Designing a minibinder for the BRCT domain of yeast replication factor C subunit 1

The surface that the binder covers is made largely of loops, flanked by a short stretch of strand and the beginnings of two helices. It mixes acidic and basic side chains with glycines, prolines and a few other nonpolar residues. It belongs to our target, the BRCT domain of replication factor C subunit 1 from Saccharomyces cerevisiae.

Target sequence: GKPNCLLGLTIVFTGVLPTLERGASEALAKRYGARVTKSISSKTSVVVLGDEAGPKKLEKIKQLKIKAIDEEGFKQLIAGMPAEGGDGEAA

Starting binder, a helical protein of 89 residues: SLMKKAWEEFLKLSPEEKRRFLKIALKKVKELDPDESPENIINFIKIVEEGVNKGLSAKEVREKLMALDDDFYIAIFVDAVRKLLRLLQ

Backbone model:
Amino acid sequence: GKPNCLLGLTIVFTGVLPTLERGASEALAKRYGARVTKSISSKTSVVVLGDEAGPKKLEKIKQLKIKAIDEEGFKQLIAGMPAEGGDGEAA
Amino acid sequence: SLMKKAWEEFLKLSPEEKRRFLKIALKKVKELDPDESPENIINFIKIVEEGVNKGLSAKEVREKLMALDDDFYIAIFVDAVRKLLRLLQ
Repeated sequence: GKPNCLLGLTIVFTGVLPTLERGASEALAKRYGARVTKSISSKTSVVVLGDEAGPKKLEKIKQLKIKAIDEEGFKQLIAGMPAEGGDGEAA
Repeated sequence: SLMKKAWEEFLKLSPEEKRRFLKIALKKVKELDPDESPENIINFIKIVEEGVNKGLSAKEVREKLMALDDDFYIAIFVDAVRKLLRLLQ
């Protein structure tokens, strides 16, 4: 991923991701410029949603209509572009 | 569910392997939240021990961990079991 490709984003991780451990995923998000918080708020840009997500976080996602993505979506977000053969095209 | 699978694997671990799990889990807590309270860490340990000693289901342990600090200790538990299993092969 490009340096600072997540700059300006506030990300919350919830639940358990299929392959990335919570510590690794948070460190990765921070490395690319994101702010990582434990609590969901109106300032949250996106939630990375895994299995076993907490009910308080799930309720907040619904109430605040925050975008939720899975682990693959998070990896694509860091890549900054589609992994397939389309340059600059949305996935 | 990932928690159910992790709990089932954890129950198969020897006493020594469970102690090794605990060391891994505590390291992950400190890495993820250096300011985590000792009280929460103690309660995490007590919930896991209660689960073993009283034969609690994965769902019951999950509910107790969820009540402690939402999905935080569930993530710690699952990640630590997965790490240990990789180390044991």

None of these binders has been made or assayed, so structures and binding effects alike are computed. Each step alters the parent, the best design so far, and is judged against it. Substitutions are always in the binder, and target residues are identified as such.

We begin with K28→R/A75→Y. K28, in helix 2, forms a salt bridge with target E21, and A75, in helix 5, lies against target R22. Given this pair, the binder will likely bind far worse. The model finds no reliable placement for it, and the parent stays. A tyrosine may be too bulky where alanine sat, but the two substitutions cannot be judged separately.

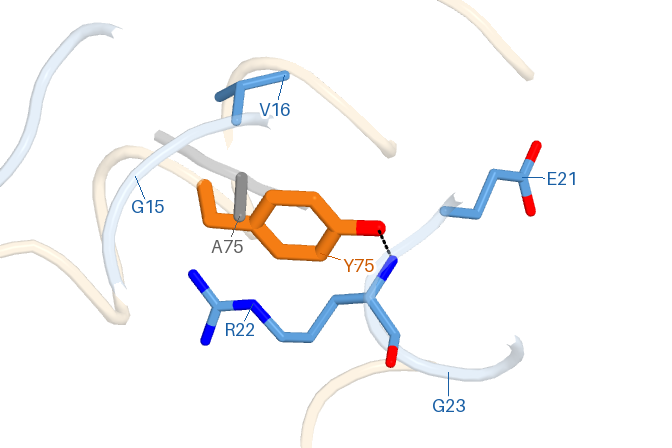
A75→Y near target V16, E21 and R22, with the old side chain gray, the new one orange and target residues blue. Throughout, dashed lines are the polar contacts of just the one model drawn; only those that persist from model to model count as bonds in the text.

Step 2 is K4→E/K28→M. K4, in helix 1, only grazes target E52, while K28 has its salt bridge to target E21. This variant is predicted to bind about as well as the parent, and is not adopted. E4 makes no lasting contact, and M28 merely brushes target E21. The lost salt bridge seems to be worth little, as is common for charge pairs exposed to water.

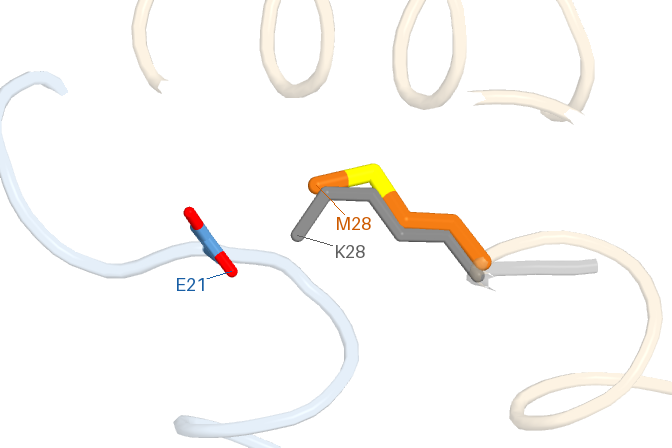
K28→M beside target E21.

Step 3 is D71→L, in helix 5. The aspartate hydrogen-bonds to target T14 and the backbone of target G15 and G54, and forms salt bridges with target R22 and K57. Predicted binding is greatly reduced, and the substitution is dropped. No dependable complex emerges. Leucine is similar in size but has neither charge nor side-chain hydrogen bonds, so it probably leaves this polar site unsatisfied.

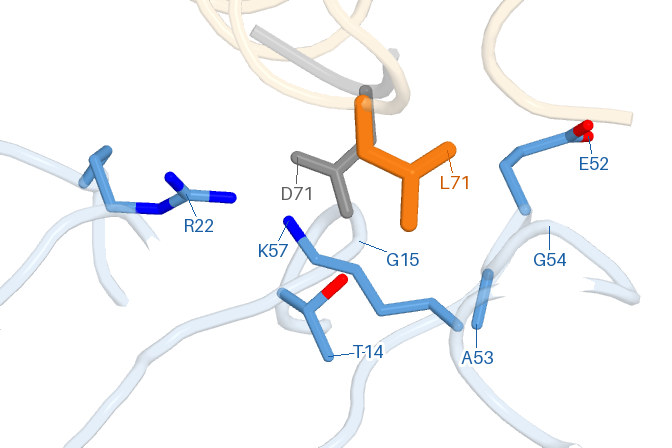
D71→L among target T14, G15, R22, G54 and K57.

Step 4 is M66→N/I74→P. M66, in helix 4, rests on target G54 and P55, and I74, in helix 5, on target E52. Modelled binding holds roughly steady, and the parent remains. N66 hardly reaches target P55, P74 has no stable contact, and binder M3 lets go of target E52. New contacts elsewhere, including a salt bridge from binder E36 to target K38, may compensate, or the original side chains may contribute only modestly.

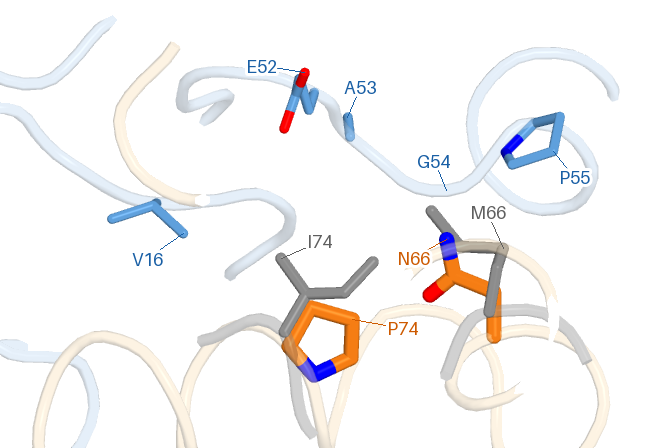
M66→N/I74→P with target V16, E52, G54 and P55.

Step 5 is D71→Q/D79→V. D71 holds the polar network just described, while D79 touches target E21 and hydrogen-bonds to the backbone of target R22. The pair is computed to be highly unfavorable and is discarded. The binder cannot be placed with confidence. Glutamine can hydrogen-bond but is longer and uncharged, so the result fits a need for aspartate at 71, although the valine may also do harm.

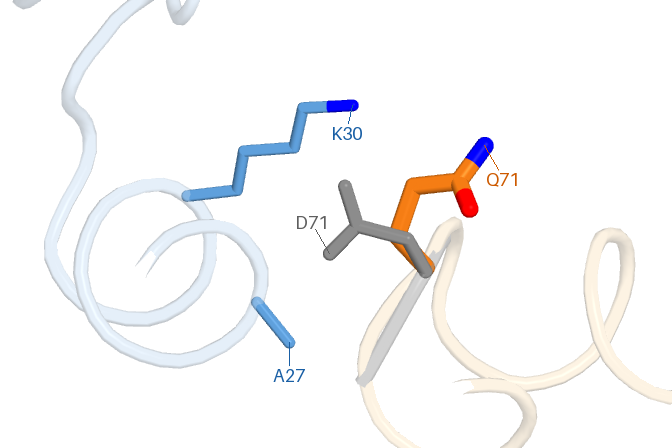
D71→Q, with the old binder overlaid on the new pose and target A27 and K30 drawn.

Step 6 is R82→W, in helix 5, where the arginine hydrogen-bonds to the backbone of target L17 and P18. With tryptophan, the binder is expected to bind better, and this becomes the parent. W82 itself has no persistent contact with the target. Elsewhere, M66 now meets target E52, and binder D70 reaches target K56 and the backbone of target K57. A small shift in seating may be responsible; the contacts at 82 do not explain the gain.

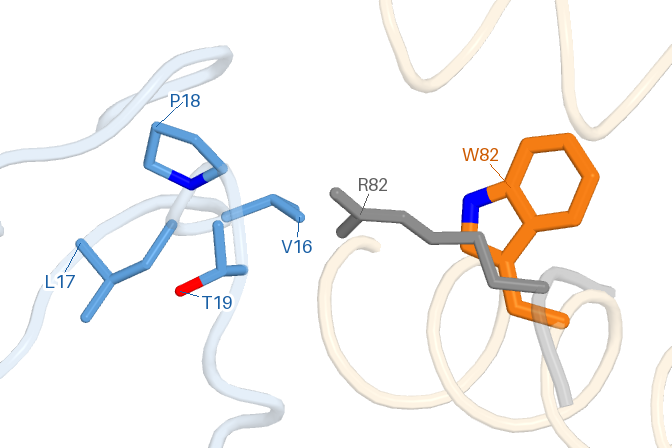
R82→W near target V16, L17, P18 and T19.

Step 7 is M66→F/W82→R. M66 lies against target E52, G54 and P55, while W82 has no regular partner. The variant is predicted to be far better able to bind, and it takes over as parent. F66 covers target E52, A53 and P55, R82 recovers its backbone hydrogen bonds, and binder R86 pairs with target E21. Because position 82 has reverted, this design differs from the start only by F66, which isolates that residue's benefit. A rigid ring plausibly fits the proline and neighboring backbone better than flexible methionine does.

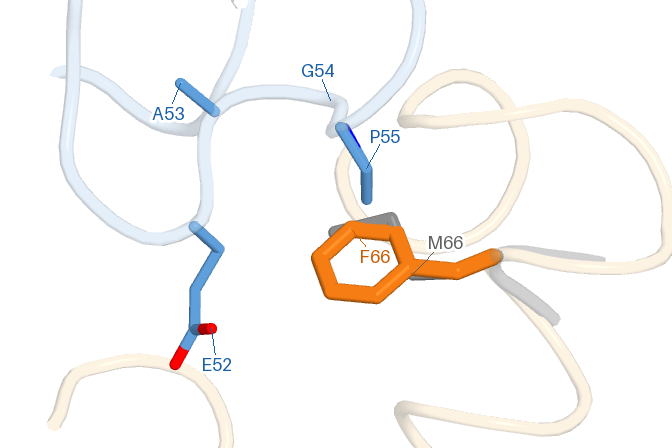
M66→F against target E52, A53, G54 and P55.

Step 8, F66→S, puts a small polar residue in place of the ring lying on target E52, A53 and P55. Binding in the model is sharply reduced, so F66 stays. Serine scarcely reaches target P55, and binder A75 loses touch with target R22. This supports the idea that broad nonpolar contact matters at 66.

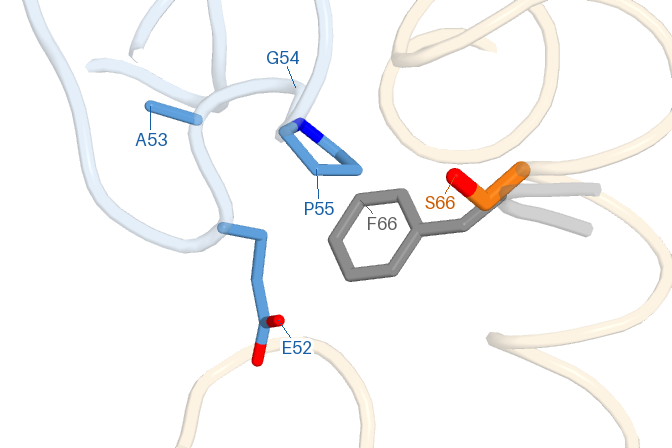
F66→S with target E52, A53, G54 and P55.

Step 9 is I74→V/A75→M, at residues touching target E52 and R22 respectively. Computed binding improves slightly, and both substitutions are carried forward. Each new side chain keeps its predecessor's partner. Binder D70 gains a salt bridge to target K57, while binder D69 loses one to target K38. Methionine may lie well along the arginine's hydrocarbon stem, but this small gain cannot be assigned to either substitution.

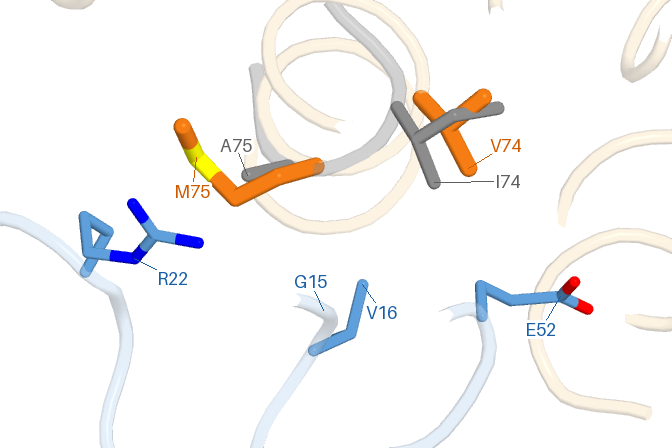
I74→V/A75→M with target G15, V16, R22 and E52.

Step 10 is F66→R/D70→Q. In this parent, F66 contacts target E52 and P55. The loop residue D70 sits against target G54 and K56, hydrogen-bonds to the backbone of target K56 and K57, and pairs with the charge of the latter. The combination is predicted to be strongly unfavorable and is set aside. It yields no convincing bound arrangement. Losing either the ring or the carboxylate could account for that.

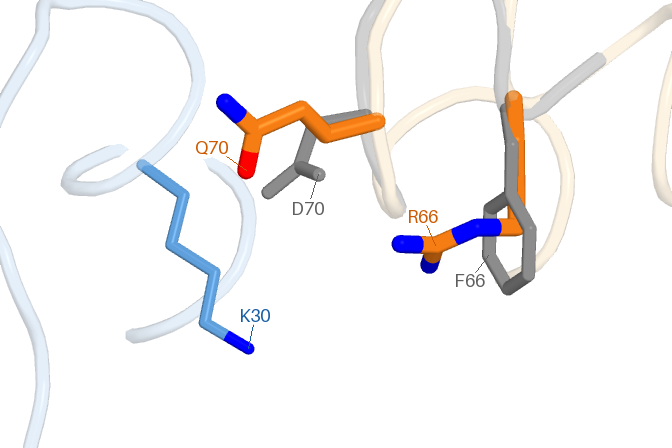
F66→R/D70→Q, with the old binder overlaid on the new pose and target K30 drawn.

Step 11 is F66→M/D69→N. F66 rests on target E52 and P55, whereas the loop residue D69 has no consistent contact. With these substitutions, the binder is expected to bind far worse, and the parent stands. Its position on the target becomes uncertain. The return to methionine probably undoes the gain of step 7, though removing the charge at 69 may add to the loss.

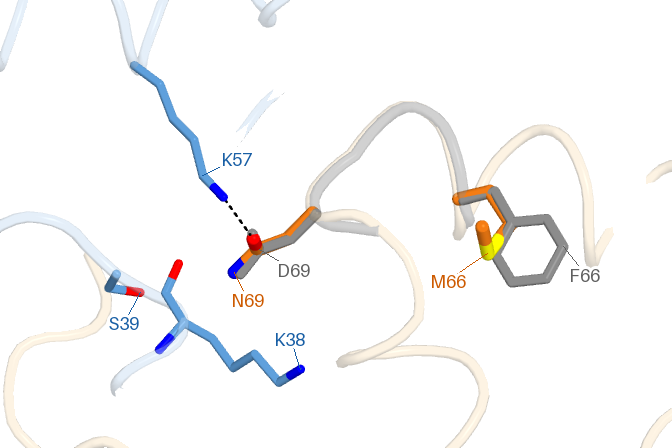
F66→M/D69→N, with the old binder overlaid on the new pose and target K38, S39 and K57 drawn.

Step 12 is L32→K/D70→M. L32, in helix 2, leans on target R22, and D70 engages target K56 and K57. The variant is modelled as much less able to bind and is not kept. No trustworthy complex is found. Lysine would bring positive charge near an arginine, and methionine cannot reproduce the aspartate's polar bonds, so either could be at fault.

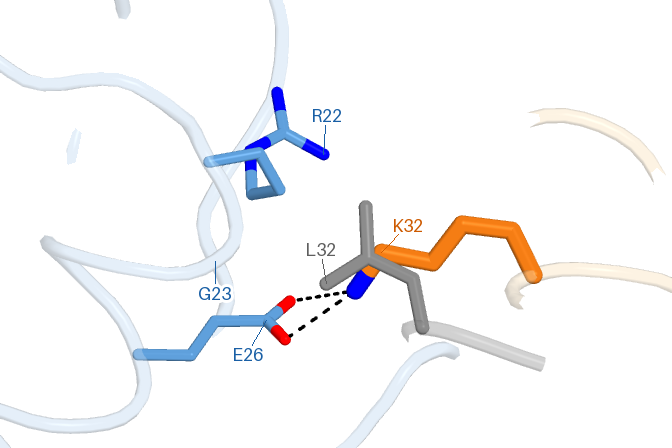
L32→K near target R22, G23 and E26.

Step 13 is S1→N, at the binder's amino terminus, where serine hydrogen-bonds to target E52. Predicted binding is reduced, so serine stays. N1 makes backbone hydrogen bonds with target D51 and E52, and binder L32 gains one with target K38. These contacts offer no clear reason for the decline.

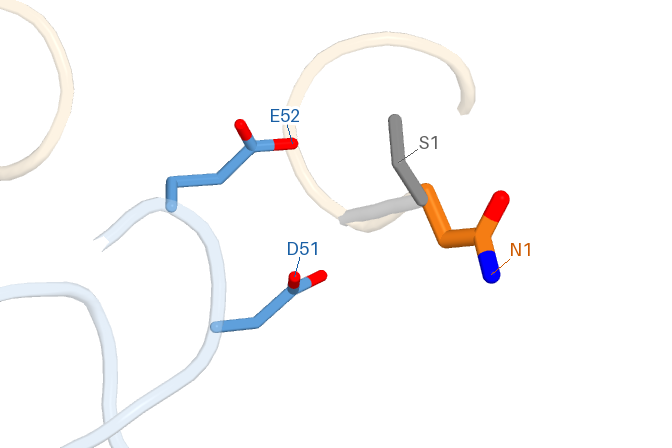
S1→N beside target D51 and E52.

Step 14 is F66→D, exchanging the ring on target E52 and P55 for a carboxylate. Computed binding deteriorates greatly, and the parent is retained. D66 still touches target P55 but no longer target E52, and binder D70 loses its salt bridge to target K57. As with serine, lost nonpolar surface is a likely cause, perhaps compounded by repulsion from the target's glutamate.

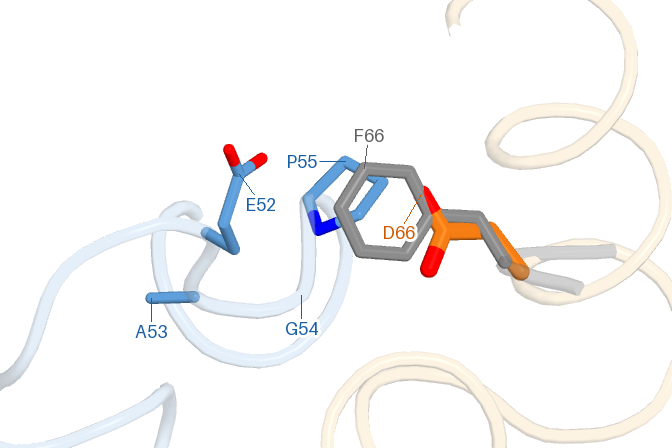
F66→D with target E52, A53, G54 and P55.

Step 15 is D70→Y, changing only the aspartate that bonds to target K56 and K57. It is very unfavorable for predicted binding and is rejected. The model cannot settle on a bound position. Those lysines lie at the start of a target helix, where free backbone NH groups and positive side chains should both suit a carboxylate. Tyrosine lacks one, as do the glutamine and methionine tried earlier.

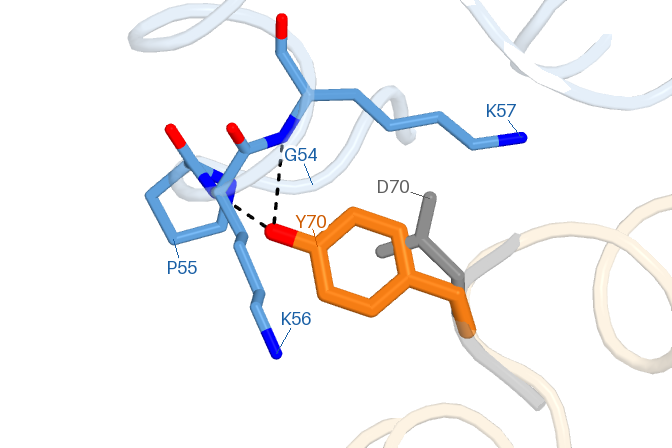
D70→Y near target G54, P55, K56 and K57.

Step 16 is V74→F, at a valine touching target E52. Given phenylalanine here, the binder is expected to bind worse, so valine remains. F74 reaches both target V16 and E52, but the binder's first three residues lose their hydrogen bonds to target D51 and E52. The larger ring may make its extra contact by pushing the amino terminus aside.

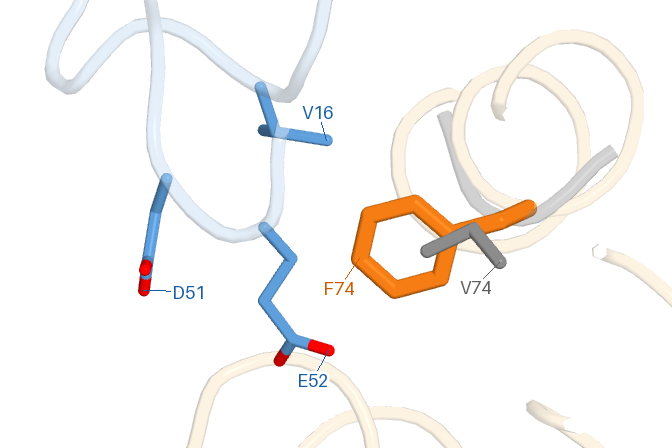
V74→F with target V16, D51 and E52.

Step 17 is L22→Y/D69→N. Neither L22, in helix 2, nor D69 is in steady contact with the target. The variant is predicted to be far less able to bind and is discarded. The new side chains make no stable contacts either, yet binder D70 loses its hydrogen bond and salt bridge to target K57, and binder D33 its salt bridge to target K38. The effect appears indirect: D69 may help shape its loop or attract the target's lysines, or tyrosine may disturb the binder's helices.

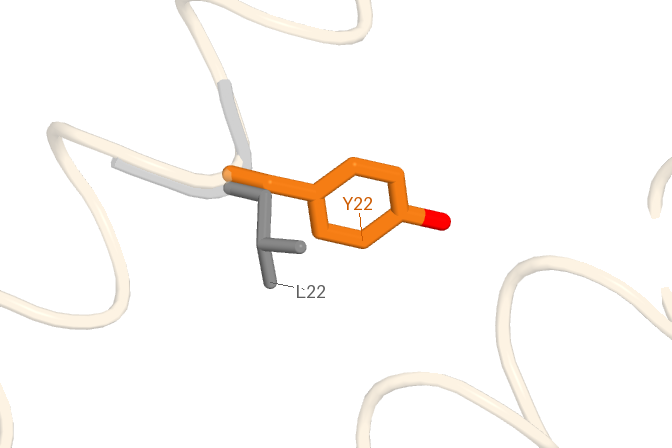
L22→Y, with no target residue close enough to be drawn.

Step 18 is M3→F, in helix 1. M3 lies against target E52 and makes a backbone hydrogen bond with it. The substitution is about neutral for modelled binding, and the parent is kept. F3 preserves both interactions, while binder D33 loses some contact with target K38. A backbone bond does not require a particular side chain, which may explain the tolerance.

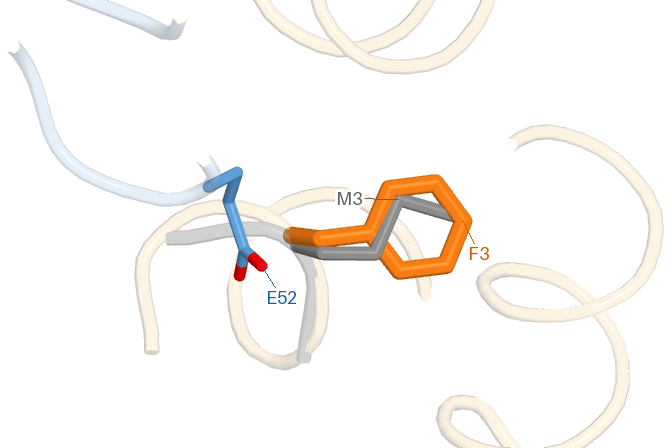
M3→F beside target E52.

The best design overall is the one from step 9. It carries M66→F/I74→V/A75→M, has a confidently modelled interface, and is predicted to bind far better than the start.

Final sequence: SLMKKAWEEFLKLSPEEKRRFLKIALKKVKELDPDESPENIINFIKIVEEGVNKGLSAKEVREKLFALDDDFYVMIFVDAVRKLLRLLQ

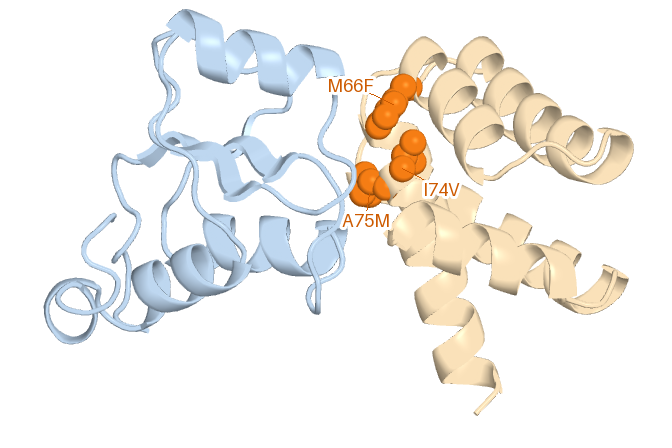
The whole final complex, with the target pale blue, the binder pale orange and the side chains that differ from the start as orange spheres.

What, then, does this target want? The predictions favor an aromatic ring near two aspartates. Phenylalanine at binder position 66 covers target E52 and P55. D70 meets the backbone of target K56 and K57 and the charge of the latter, while D71 links target T14, G15, R22 and K57. Every variant that gives up one of these three residues is predicted to bind far worse.

Around them, the predictions favor a compact nonpolar residue at 74, methionine or alanine at 75, and serine over asparagine at 1, with the amino terminus lying against target D51 and E52. Binder positions 3, 4 and 28 appear more forgiving, and the hydrogen bonds of R82 seem dispensable. The models argue against small polar or charged residues at 66, uncharged replacements at 70 and 71, and a bulky ring at 74 or possibly 75. They also suggest caution with D69→N, which is tried only alongside other substitutions but accompanies a large predicted loss both times.